# Reading a nanobody interface: the Tir chaperone CesT

The target is the Tir chaperone protein (CesT) from Chromobacterium, and the sequence used may be one domain of it. The binder is a 119-residue nanobody (VHH).

Target sequence: MHDLTAFHHCAAELLRHLGFDAPQPAAGQEVVSLTVEQRFTLHLGAIDQDSWFMQADLGDALPSPSAALLERALRGNQIAARPWQPVAALDTEGRLGCWLRLPSHGVDLPMLAAALDALIAAAEDLLGQAEAALPR

Starting nanobody: QVQLVESGGGLVQAGGSLRLSCGASGTDDGFFVMGWYRQASGKQRELVASIRKNILAYYADSVKGRFTISRDNAKNTVYLQMNSLKPEDTAVYYCKAKQERGDTEDEYWGQGTQVTVSS

The site spans a helix bearing Leu15 and Leu18, a loop containing Gly19, Phe20 and Asp21, and a strand running through Leu34, Thr35 and Val36 toward Glu37. The nanobody's CDR2 lies along that strand and over the nearby hydrophobic residues, while CDR1, CDR3 and part of the framework meet the loop. Numbering is sequential along each chain and follows no antibody scheme.

All structures and effects here come from a structure prediction model, with no binding measured. Each mutant is built on the baseline, the best design so far, and compared with it.

## 1. Leu56Val + Tyr59Ser

This pair of CDR2 replacements is expected to hurt. Binder Leu56 rests against target Leu18 and Phe20, whereas the shorter valine keeps Phe20 and trades Leu18 for Leu34. Binder Tyr59 only grazes target Thr35, and serine makes no lasting contact. Poorer coverage of the helix may be the cost, but the two replacements cannot be separated. The starting design remains the baseline.

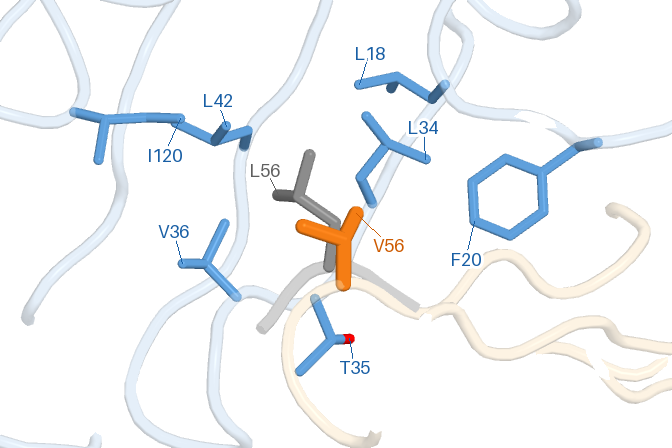
Leu56Val, with the old side chain gray, the new one orange, and target residues including Leu18, Phe20 and Leu34 blue. Dashes in these pictures mark polar contacts in a single prediction; only those that persist from model to model count as bonds in the text.

## 2. Leu56Val + Lys98Arg

Computed binding goes down sharply with Leu56Val + Lys98Arg. In the baseline, Lys98 of CDR3 forms a hydrogen bond to the backbone of target Gly19 and a salt bridge with Asp21. The mutant cannot be placed reliably, so its contacts are unknown. Arginine keeps the charge, but its broader tip may fit this loop poorly, although the valine may share the blame.

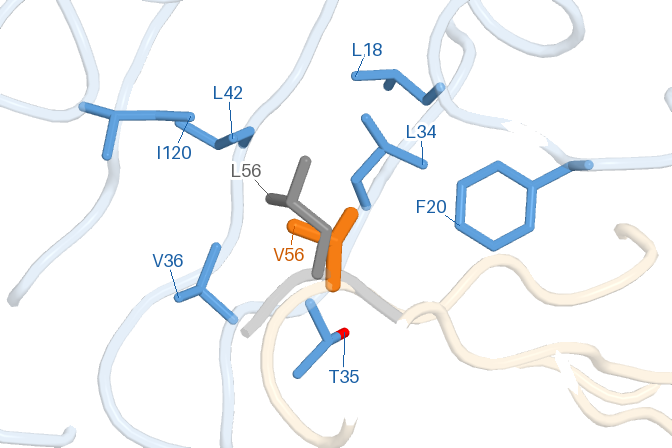
Leu56Val beside target Leu18, Phe20, Leu34 and Val36.

## 3. Ala57Leu + Tyr58Pro

With Ala57Leu + Tyr58Pro in CDR2, the nanobody is far less likely to bind, by the model. Binder Ala57 ordinarily shares a backbone hydrogen bond with target Thr35, and Tyr58 covers target Leu15, Phe20 and Leu34. No dependable complex emerges for the mutant. Proline might distort the paired backbone, or leucine might crowd it.

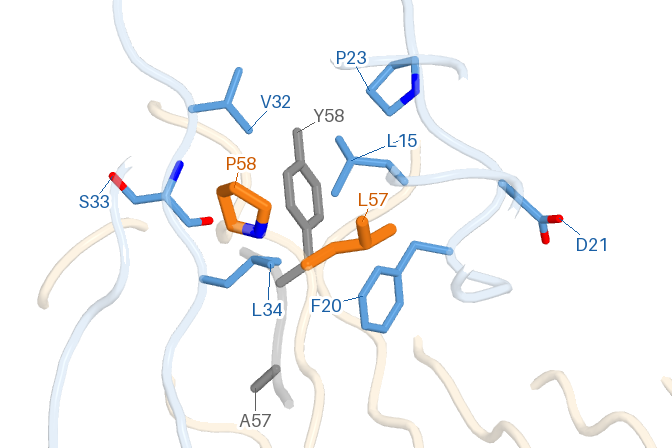
Ala57Leu + Tyr58Pro laid onto the baseline's pose, near target Leu15, Phe20 and Leu34.

## 4. Arg52Leu

Arg52Leu is expected to hurt badly. Arg52, in CDR2, lies against target Leu18 and Phe20 and donates a hydrogen bond to the Leu18 backbone. Leucine offers hydrocarbon but no side-chain donor, which may be why the model finds no convincing placement.

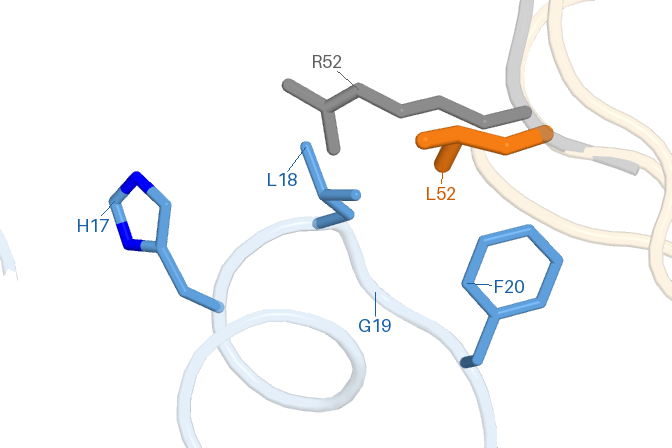
Arg52Leu next to target His17, Leu18, Gly19 and Phe20.

## 5. Arg52Pro

Arg52Pro also sends computed binding far down. Proline has neither arginine's reach toward target Leu18 and Phe20 nor its hydrogen bond donors, and it may strain CDR2. The mutant's position on the target is uncertain.

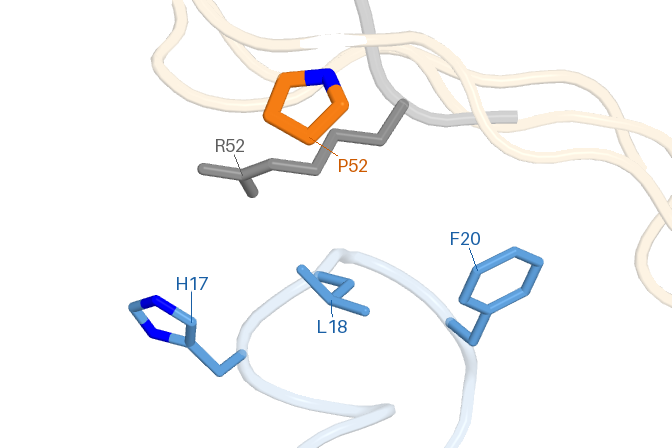
Arg52Pro with target His17, Leu18 and Phe20.

## 6. Ala57Leu

On its own, Ala57Leu makes the nanobody much less likely to bind, by the model. Alanine's bond to target Thr35 uses only backbone atoms, which leucine also has, yet no reliable complex is predicted. A bulky side chain plausibly prevents the backbones from lining up. This replacement suffices for a large loss like that of mutant 3, though that does not clear Tyr58Pro.

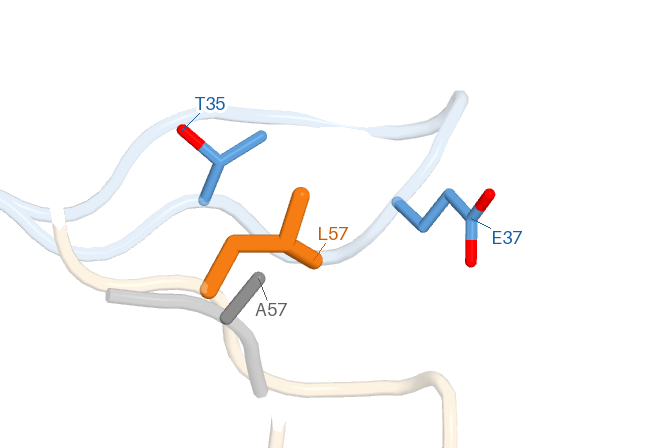
Ala57Leu alongside target Thr35 and Glu37.

## 7. Glu105Val

Computed binding goes up with Glu105Val. Neither glutamate nor valine at this CDR3 position touches the target consistently, so contacts do not explain the gain. An indirect effect on loop shape or overall charge is possible. Glu105Val joins the baseline.

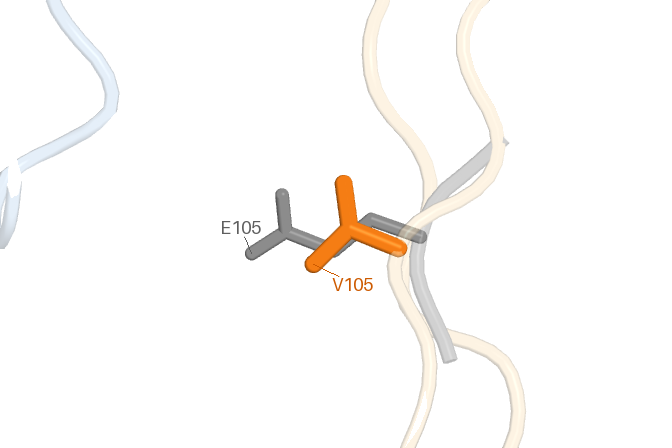
Glu105Val, with no target residue close enough to be drawn.

## 8. Ile55Lys

Ile55Lys is expected to help. Ile55, in CDR2, leans on target Glu37 and shares a backbone hydrogen bond with it. Lysine preserves both interactions and adds a salt bridge to the same glutamate, while framework Ser70 also comes into contact with it. Charge pairing is the likely benefit. The baseline now carries Ile55Lys + Glu105Val.

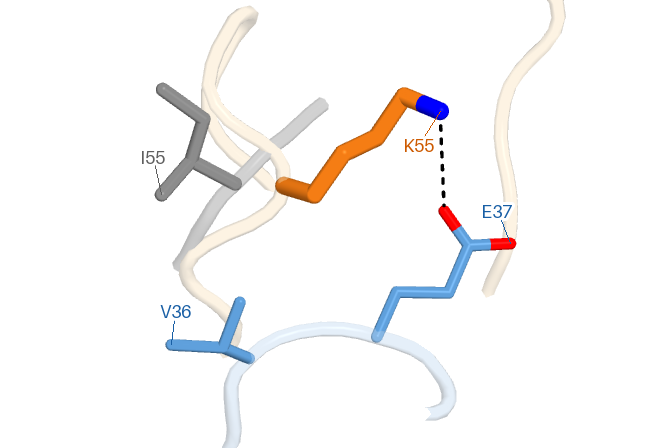
Ile55Lys beside target Val36 and Glu37.

## 9. Val33Glu + Leu56Trp

The mutant with Val33Glu + Leu56Trp is far less likely to bind, by the model. In the current baseline, Val33 of CDR1 touches target Gly19, and binder Leu56 sits against target Leu18, Leu34 and Ile120. The mutant has no trustworthy placement. Glutamate may bring negative charge too near target Asp21, tryptophan may be too large, or both.

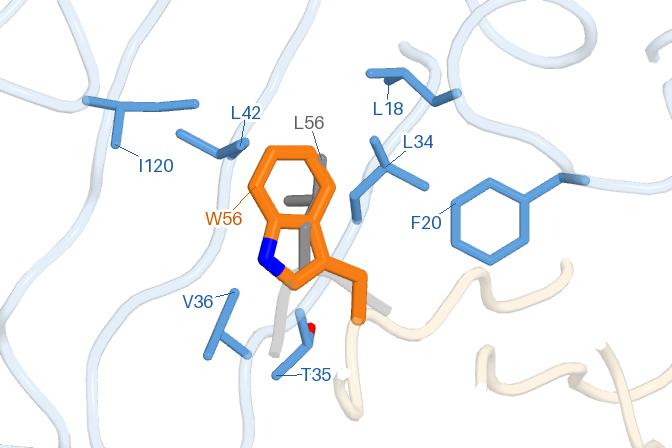
Leu56Trp among target Leu18, Phe20, Leu34 and Ile120.

## 10. Tyr58Asp

Tyr58Asp drives computed binding steeply down. The binder's tyrosine now covers target Leu15, Phe20, Ala22 and Leu34, and with aspartate the model cannot settle on a complex. A short, charged side chain probably leaves this oily patch uncovered and is costly to take out of water.

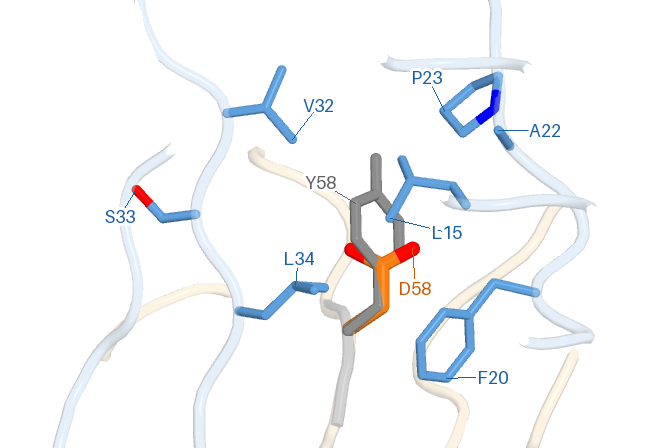
Tyr58Asp facing target Leu15, Phe20, Ala22 and Leu34.

## 11. Leu56Met + Tyr58Leu

Together, Leu56Met + Tyr58Leu make the nanobody more likely to bind, by the model. Met56 retains target Leu34 but exchanges the helical Leu18 and Ile120 for the strand residues Val36 and Leu42. Leu58 retains target Leu15, Phe20 and Leu34 and gives up Ala22.

Other contacts shift too. Framework Leu47 moves from target Asp21 to Pro23, binder Lys55 loses its backbone bond and packing with target Glu37, and binder Glu107 approaches the like-charged target Asp21. Flexible methionine and compact leucine may fit the hydrophobic surface well enough to offset the costs, but neither can be credited alone. Both enter the baseline.

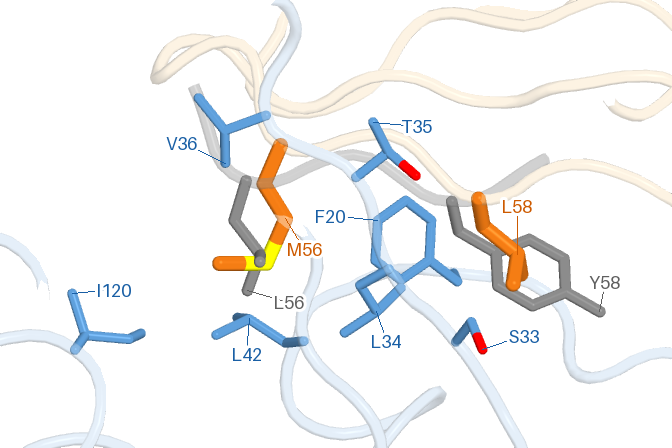
Leu56Met + Tyr58Leu with target Phe20, Leu34, Val36 and Leu42.

## 12. Phe32Val + Met56Gln

Phe32Val + Met56Gln is expected to hurt greatly. Phe32 of CDR1 rests on target Gly19, and binder Met56 on target Leu34, Val36 and Leu42. The mutant's pose is too uncertain to give contacts. Glutamine resembles methionine in length but would put a polar amide among hydrocarbons, while valine may fall short of Gly19. Either could explain the loss.

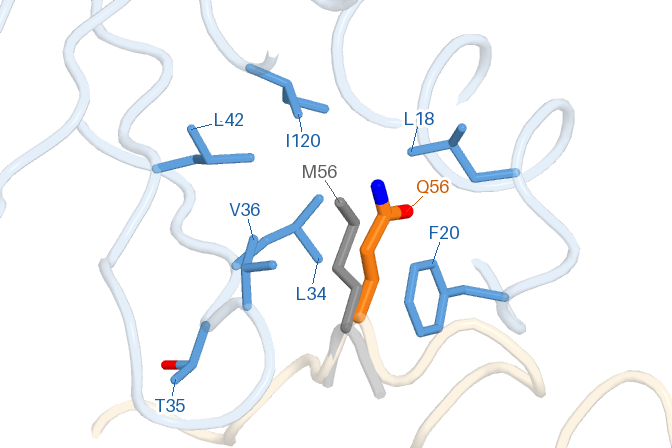
Met56Gln near target Leu34, Val36 and Leu42.

## 13. Met56Trp

Computed binding goes far down with Met56Trp. Tryptophan keeps methionine's contacts with target Leu34, Val36 and Leu42 and also reaches Leu18, Leu116 and Ile120, so the contacts alone do not account for the result. The large, rigid ring may fit only at the expense of the surrounding interface. Touching more of the target need not improve a design.

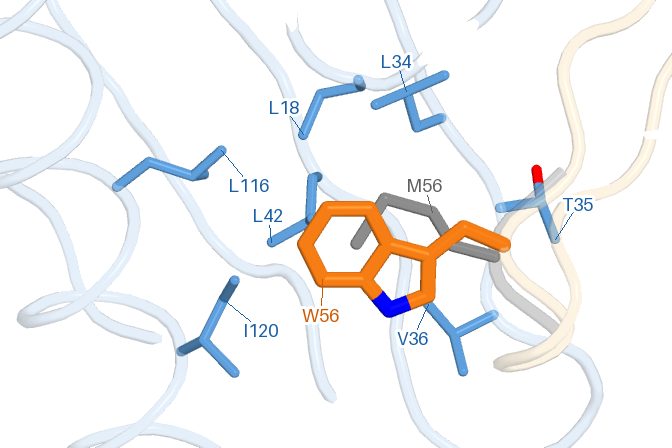
Met56Trp amid target Leu18, Leu34, Val36, Leu42, Leu116 and Ile120.

## 14. Lys98Glu

By the model, Lys98Glu leaves the nanobody much less likely to bind. Glutamate can reproduce neither lysine's hydrogen bond to target Gly19 nor its salt bridge with Asp21, and it probably repels that aspartate. No credible pose results. Mutant 2 hints that shape matters here as well as charge, though its arginine comes with another replacement.

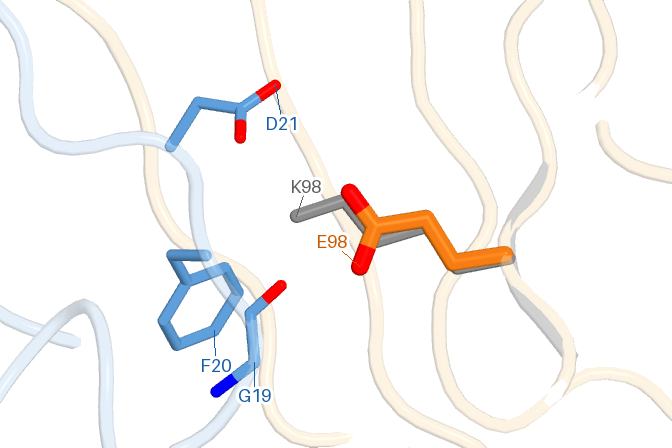
Lys98Glu laid onto the baseline's pose, beside target Gly19, Phe20 and Asp21.

## 15. Arg52Tyr

Arg52Tyr is expected to hurt severely. The baseline's contacts with target Leu18 and Phe20 give way to an unresolved placement, even though tyrosine can both pack and donate a hydrogen bond. Taken with leucine and proline, this suggests a need for arginine's particular combination of reach, flexibility and a charged donor group.

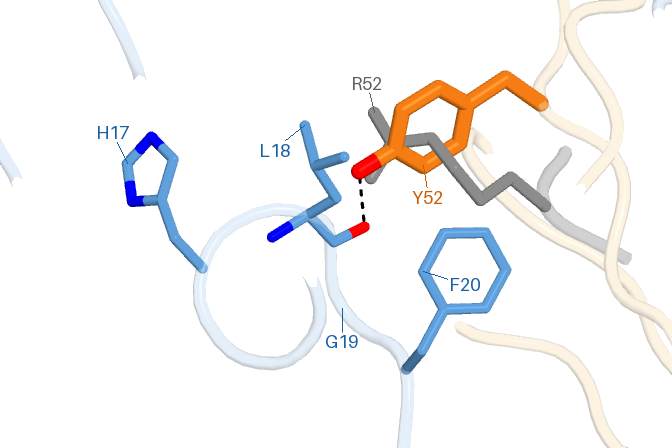
Arg52Tyr near target His17, Leu18, Gly19 and Phe20.

## The resulting design

The best design carries Ile55Lys + Leu56Met + Tyr58Leu + Glu105Val. By the model, it is far more likely to bind than the starting nanobody, and its interface is predicted with confidence.

Final sequence: QVQLVESGGGLVQAGGSLRLSCGASGTDDGFFVMGWYRQASGKQRELVASIRKNKMALYADSVKGRFTISRDNAKNTVYLQMNSLKPEDTAVYYCKAKQERGDTVDEYWGQGTQVTVSS

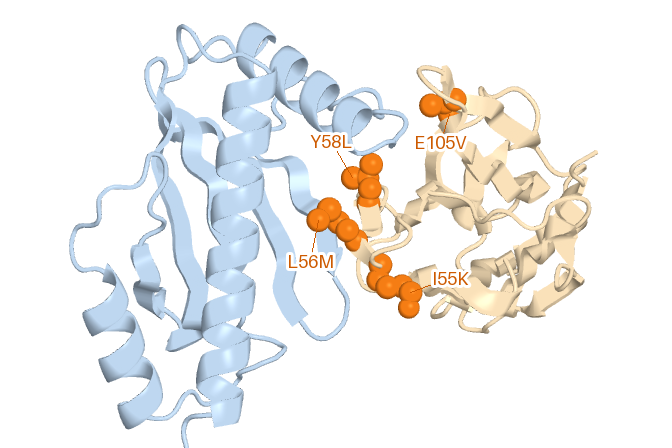
The whole final complex, with the target pale blue, the binder pale orange, and side chains that differ from the start as orange spheres.

## What this target wants from a binder

On the hydrophobic surface, the predictions favor medium-sized nonpolar side chains: binder Met56 against target Leu34, Val36 and Leu42, paired with binder Leu58 against target Leu15, Phe20 and Leu34. Between them, a small Ala57 bonds to the backbone of target Thr35.

Around the target loop, they favor long, positive hydrogen bond donors: Arg52 for the backbone of target Leu18, and Lys98 for target Gly19 and Asp21. Binder Tyr37 and Lys96 also engage Asp21, though neither is varied here. Lys55 and Val105 are each expected to help, but the Lys55 salt bridge is not among the final contacts, and Val105 has no steady partner.

The predictions argue against tryptophan at binder position 56, leucine at 57, aspartate at 58, charge reversal at 98 and every tested replacement of Arg52. Valine or glutamine at 56, proline at 58 and arginine at 98 are also suspect, on the weaker evidence of double mutants.